# Tuning a minibinder against a DUF7344 domain-containing protein

The starting design is a 64-residue minibinder that rests its third and fourth helices against a largely helical surface of the target, a DUF7344 domain-containing protein from Haloprofundus.

Starting design: DAAERFFAVAARRRSPETVREMREYAERDPQFLRLLLIHAAAGEQPVLIFAKFFERNRPAFRRQ

Target: MAQKSNTEAVTTSRLLSSQRRVHALLALREAEAAMTLPVLVYETALREVDSPSDVTEDHLERVEITLRHVHLPKLAEFEVIRHDPDDERVSLTDDVETLESIIEAVF

Modelled complex:
Amino acid sequence: MAQKSNTEAVTTSRLLSSQRRVHALLALREAEAAMTLPVLVYETALREVDSPSDVTEDHLERVEITLRHVHLPKLAEFEVIRHDPDDERVSLTDDVETLESIIEAVF
Amino acid sequence: DAAERFFAVAARRRSPETVREMREYAERDPQFLRLLLIHAAAGEQPVLIFAKFFERNRPAFRRQ
Repeated sequence: MAQKSNTEAVTTSRLLSSQRRVHALLALREAEAAMTLPVLVYETALREVDSPSDVTEDHLERVEITLRHVHLPKLAEFEVIRHDPDDERVSLTDDVETLESIIEAVF
Repeated sequence: DAAERFFAVAARRRSPETVREMREYAERDPQFLRLLLIHAAAGEQPVLIFAKFFERNRPAFRRQ
């Protein structure tokens, strides 16, 4: 029985429920490289506004707090990213199965 | 050069040490350089906000 398929669909749906989490994933996919957390925060914030001029210090703080404490822990729990808190680097995992589902759902 | 315009604007409000560190980091991190150039093109206020953000987050930028 393909229980793995159903679990992945539920996981994908939960991971796509936050626009900020999706933007962070897209930033990591487009970079195809690990990022420091501050760079990922800025890349995510840029995707939430129409122009770089609209990014504020308060916006960056809110993005950082939610990425650090909510979104990245959830993505790491589902093995979509690697996040080493000691060196603050974030990257997509080598497990492409879940990533492909997320990418197809967004595009 | 858009990068040099960035550094000239950043130097108005940030220490020479901060500007030097941003320059060094931009040389080794392509994603950081990309952000730097986007902000240089967007105007002086975006540059100042980005430079301040870098300074607040220096420990993370210095890690490997």

Hydrophobic binder side chains gather around target P38, V39 and Y42, while salt bridges reach target E43, E57 and E88. All structures here are computed, and each substitution's effect is inferred from how a model rates the interface, with nothing measured. Each trial alters the running best, initially the starting design.

## Trial 1: Q31->H

Binder Q31, in helix 3, touches target A31. Can histidine do the same job?

Prediction: Binding weakens. H31 still touches A31, and binder Q64 gains a contact with target T36, so the contacts do not explain the loss.

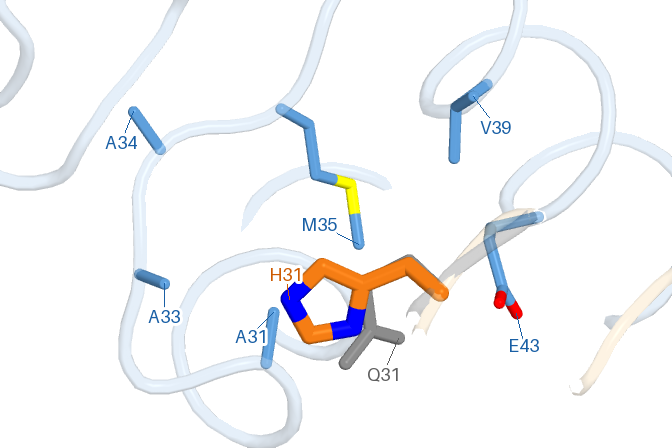
Q31->H near target A31 and M35, with the old side chain gray, the new one orange and target residues blue. Each close-up shows one of several predicted models, with close polar atoms joined by dashes; a bond that most other predictions lack is treated as absent in the text.

## Trial 2: R34->W

Binder R34, in helix 3, forms a salt bridge with target E43 but also lies near the like-charged target R47. What happens with a neutral tryptophan?

Prediction: The modelled interface deteriorates, and the binder's placement becomes uncertain. The salt bridge probably outweighs any repulsion from R47.

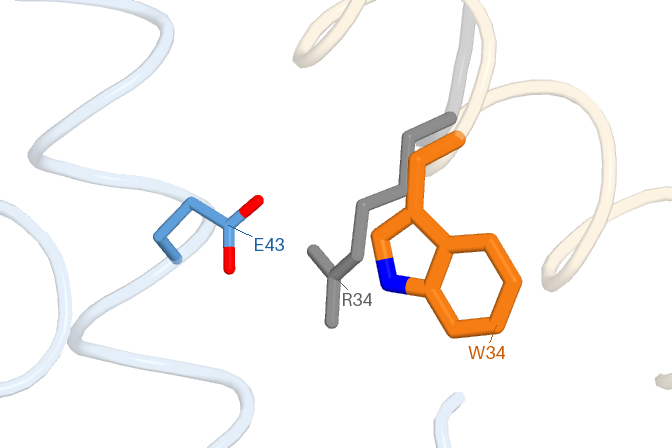
R34->W beside target E43.

## Trial 3: F50->W

Binder F50, in helix 4, lies against target Y42. How does a larger aromatic fare?

Prediction: Tryptophan is expected to weaken binding. No reliable arrangement emerges, perhaps because its double ring crowds the space beside Y42.

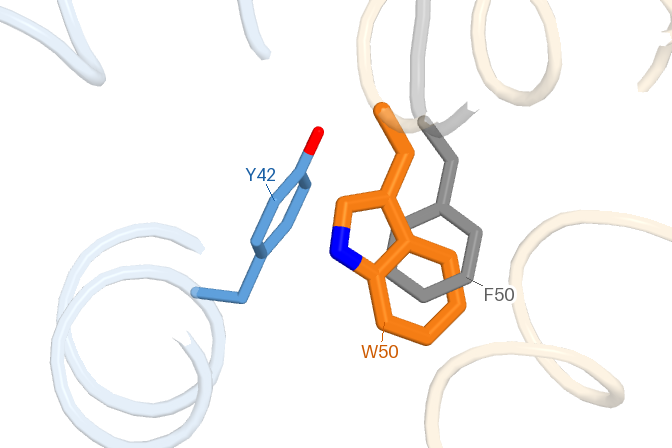
F50->W beside target Y42.

## Trial 4: H39->R

Binder H39, in helix 3, rests against target Y42 and hydrogen-bonds to it. Can arginine take over?

Prediction: Binding weakens sharply, and the model cannot settle on a pose. Arginine can donate hydrogen bonds, but its length and charge may fit poorly here.

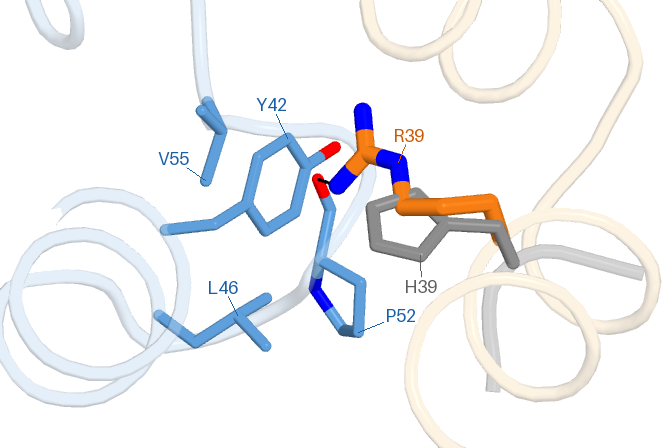
H39->R near target Y42, L46 and P52.

## Trial 5: R34->Y

Binder R34 still pairs with target E43. What about tyrosine, whose hydroxyl could hydrogen-bond to glutamate?

Prediction: The modelled interface deteriorates greatly, leaving no dependable pose. Both aromatics tried here remove the positive charge, which suggests that the charge matters.

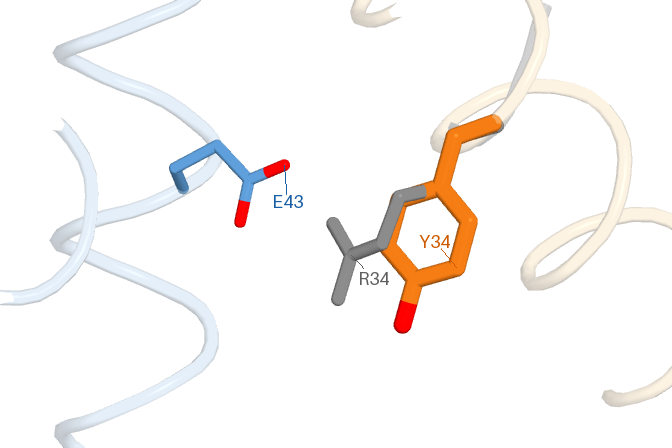
R34->Y beside target E43.

## Trial 6: P46->R

Binder P46, in helix 4, touches target S53. What does arginine do here?

Prediction: Binding becomes much weaker, and the docking is uncertain. Proline's compact ring may both fit the contact and shape the helix's beginning in ways a long, flexible side chain cannot.

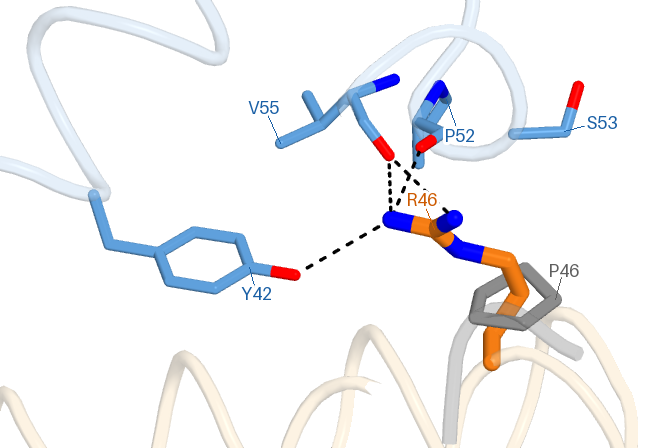
P46->R near target P52 and S53.

## Trial 7: F61->S

Binder F61, in helix 4, covers target P38 and V39. How does a small polar serine compare?

Prediction: Serine is expected to weaken binding. The binder has no clear placement, plausibly because serine leaves this nonpolar patch uncovered.

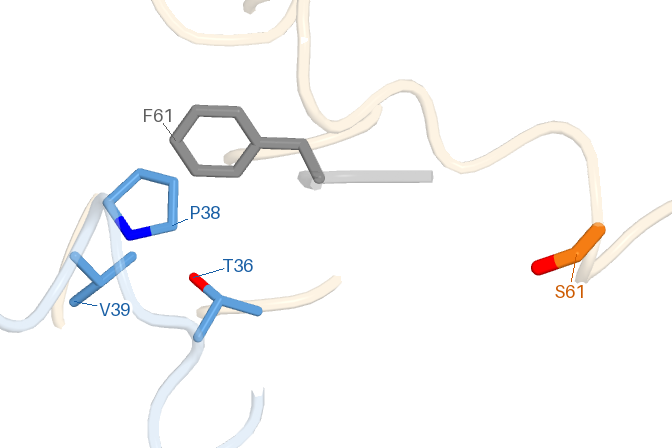
F61->S, overlaid on the earlier design's pose, near target P38 and V39.

## Trial 8: F50->L

Binder F50 meets target Y42 with an aromatic ring. What if leucine stands there?

Prediction: The modelled interface improves. L50 keeps the Y42 contact, so a ring is unnecessary, and the smaller side chain may fit more comfortably. F50->L enters the running best.

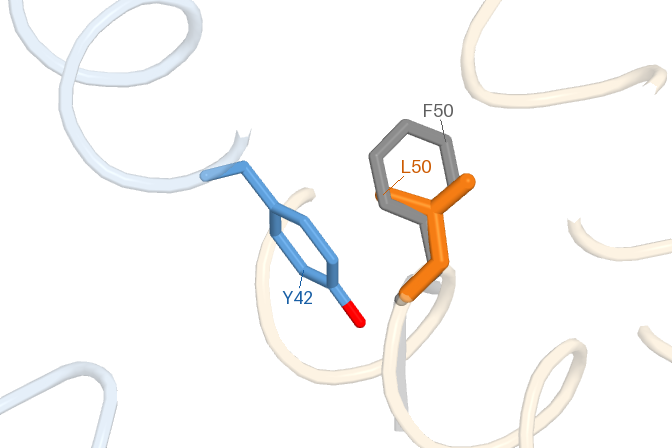
F50->L beside target Y42.

## Trial 9: L35->V

In the running best, binder L35 in helix 3 touches target Y42 and E43. Does trimming it to valine matter?

Prediction: Binding weakens greatly, with no trustworthy pose. Valine has less reach and branches at its beta carbon, next to the backbone, which tends to suit helices less well.

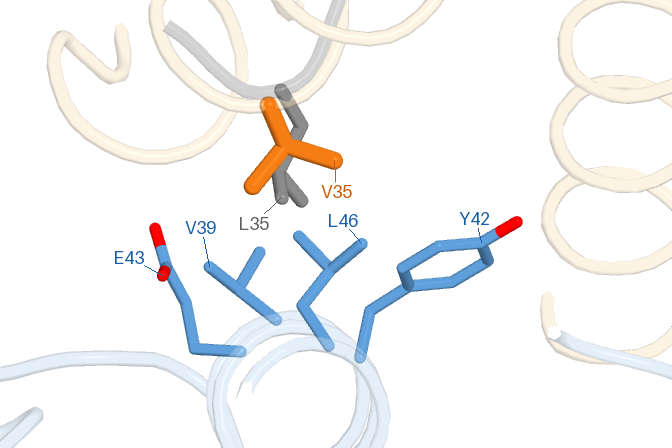
L35->V near target V39, Y42 and E43.

## Trial 10: L50->I

Binder L50 sits against target Y42. Is its isomer isoleucine interchangeable with it?

Prediction: The swap is expected to weaken binding, although I50 retains Y42 and binder I38 picks up target P52. Since the two side chains match in size, shape or helix preference probably separates them.

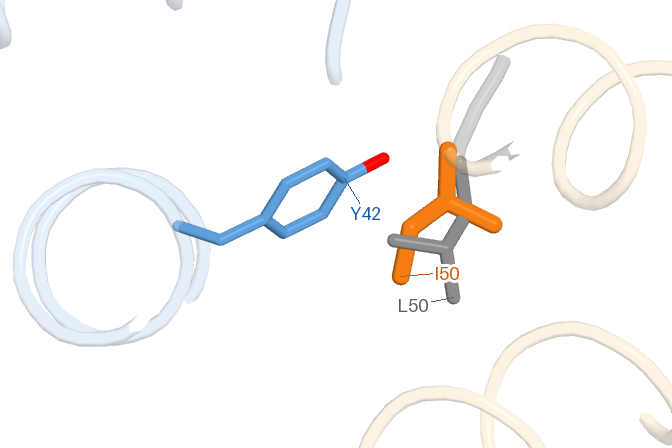
L50->I beside target Y42.

## Trial 11: F53->I

Binder F53, in helix 4, nestles among target P38, V41, Y42 and L60. How does another hydrophobic residue, isoleucine, serve?

Prediction: The modelled interface deteriorates severely, and the pose is unresolved. Isoleucine probably cannot span this hollow as a broad, flat ring does.

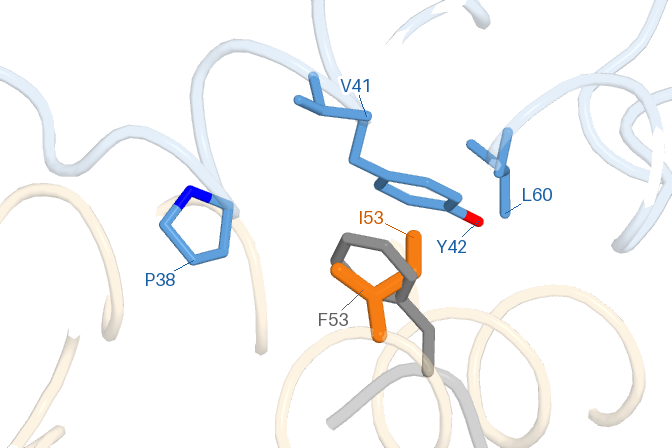
F53->I among target P38, V41, Y42 and L60.

## Trial 12: F53->P

Binder F53 occupies that same hollow by target Y42. What follows from proline?

Prediction: Binding is far weaker, again without a credible pose. Proline also gives up the aromatic ring, and its lack of a backbone NH may disrupt helix 4.

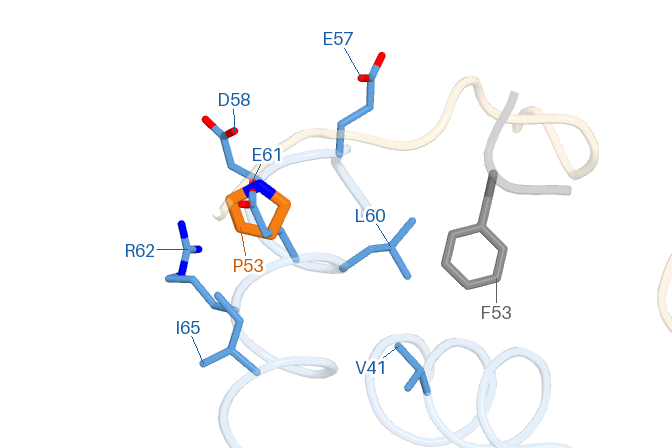
F53->P, overlaid on the earlier design's pose, with target V41, E57 and L60 among the residues drawn.

## Trial 13: A42->K

Binder A42, in helix 3, touches target P52. How does lysine sit there?

Prediction: Lysine is expected to weaken binding. K42 still meets P52 but finds no salt bridge, so it may add bulk and charge for no return.

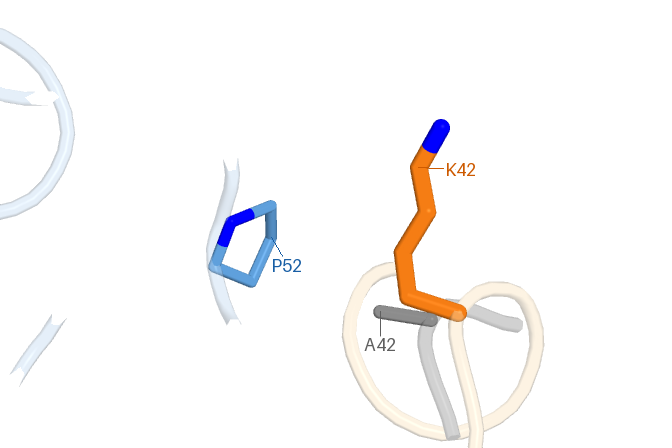
A42->K beside target P52.

## Trial 14: A42->P

Binder A42 remains against target P52. What about proline at this position?

Prediction: The modelled interface is essentially unchanged. P42 makes no consistent target contact and binder K52 loses its packing with target E57, but binder H39 gains target P52, which may compensate. The running best keeps alanine.

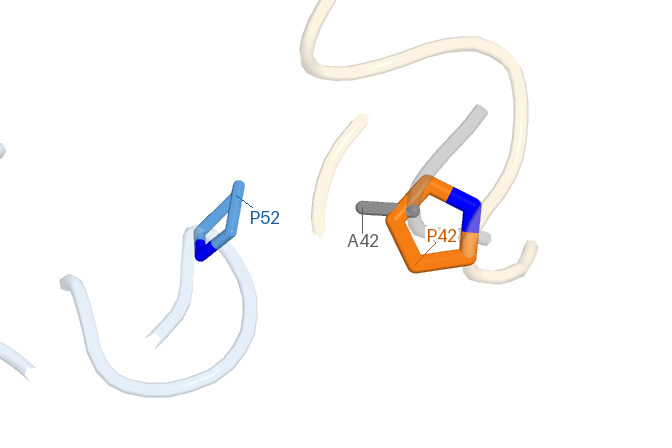
A42->P beside target P52.

## Trial 15: L35->I

Binder L35 leans on target Y42 and E43. What does isoleucine, equal in size, change?

Prediction: Binding weakens, though less than with valine. I35 keeps both contacts, while target P52 gains binder I38 and loses binder P46. Both beta-branched replacements trail leucine, suggesting that branching matters as well as size.

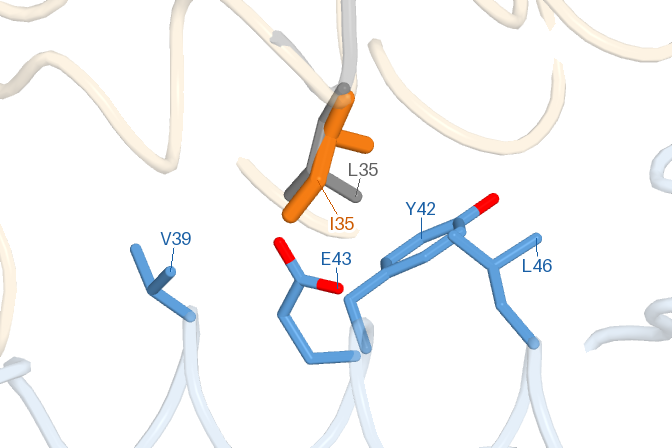
L35->I near target V39, Y42 and E43.

## Trial 16: V19->I

Binder V19, in helix 2, has no lasting contact with the target. Does an extra carbon register?

Prediction: Binding stays about the same. I19 also makes no regular target contact, which probably explains the indifference, although binder I38 gains target P52. Valine stays.

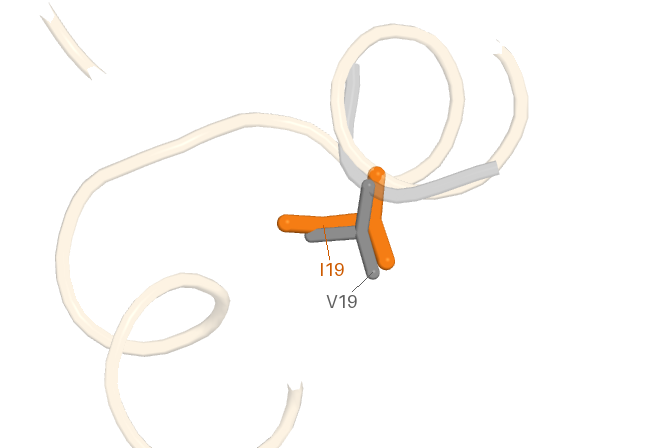
V19->I, with no target residue close enough to draw.

## Trial 17: H39->Q

Binder H39 hydrogen-bonds to target Y42 and now touches both it and target L46. How does glutamine compare?

Prediction: The substitution is expected to strengthen binding. Q39 keeps both interactions with Y42 and drops L46, while binder L50 gains a backbone-mediated hydrogen bond to Y42. A neutral amide, shorter than arginine and more flexible than histidine, may let the helices settle around the tyrosine. H39->Q is carried forward.

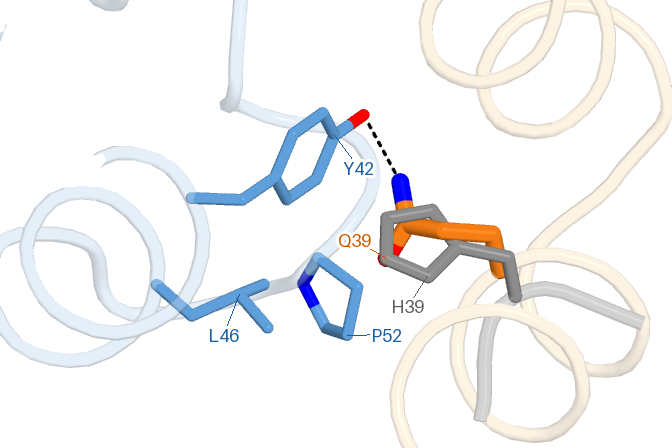
H39->Q near target Y42, L46 and P52.

## Trial 18: R14->A

Binder R14 lies in a loop and makes no sustained target contact. What happens when it shrinks to alanine?

Prediction: The modelled interface deteriorates drastically, and the binder's position becomes doubtful. Interface contacts cannot account for this; the arginine might support the binder's own fold.

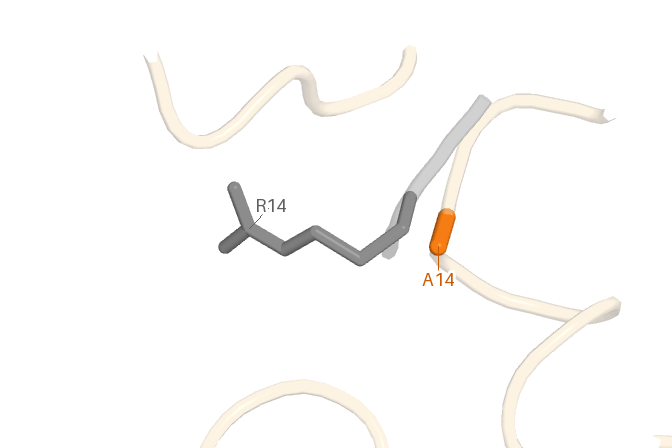
R14->A, overlaid on the earlier design's pose, with no target residue close enough to draw.

## Trial 19: A60->V

Binder A60, in helix 4, touches target P38. What do valine's two extra carbons do?

Prediction: Binding strengthens. V60 keeps P38 and also reaches target E88, probably filling space that alanine leaves open. A60->V joins the running best.

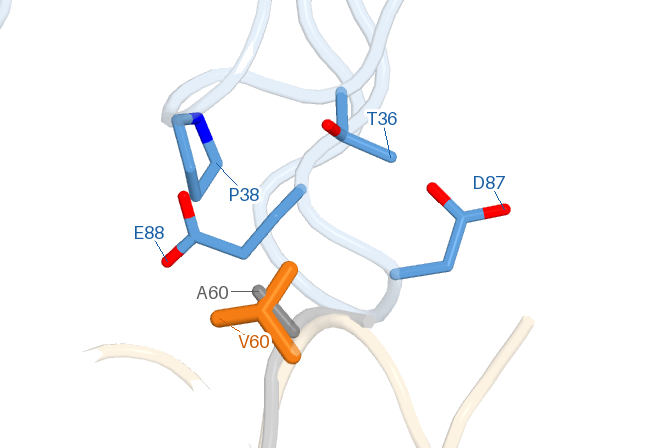
A60->V near target P38 and E88.

## The final design

The overall best combines F50->L, H39->Q and A60->V, and is predicted to bind far more strongly than the start.

Final design: DAAERFFAVAARRRSPETVREMREYAERDPQFLRLLLIQAAAGEQPVLILAKFFERNRPVFRRQ

In its confidently modelled interface, binder L35, I49, L50 and F53 surround target Y42, although Q39 no longer shows a steady contact. Binder R56 forms a salt bridge with target E64. Binder R63, no longer paired with target E88, hydrogen-bonds to the backbone of target D86, and binder Q64 does so to target R89 and the backbone of target D87.

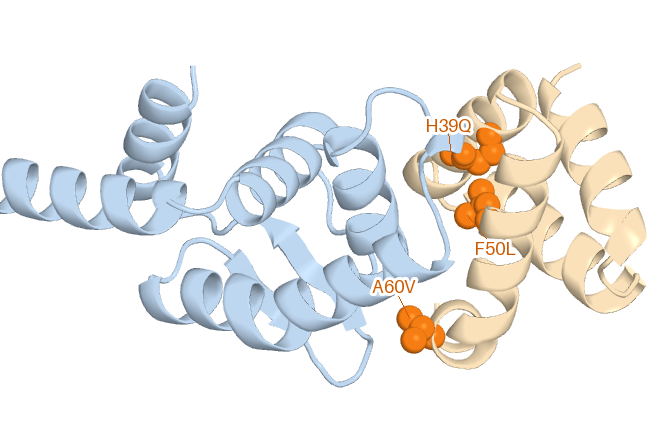
The final complex, with the target pale blue, the binder pale orange and side chains that differ from the start as orange spheres.

## What this target wants

The predictions favor a well-fitted hydrophobic core around target P38, V39 and Y42. On the binder, that means phenylalanine at 53 and 61, leucine at 35 and 50, and valine at 60. Around this core, they favor R34 opposite target E43, neutral glutamine at 31 and 39, proline at 46 and a compact residue at 42. Binder R14 is also preferred over alanine, despite lying outside the interface.

The predictions disfavor aromatics at binder 34, beta-branched residues at 35 and 50, tryptophan at 50, and removing the ring at 53 or 61. Long, positively charged side chains at 39, 42 and 46 also fare poorly in the models, even though the target carries many acidic residues.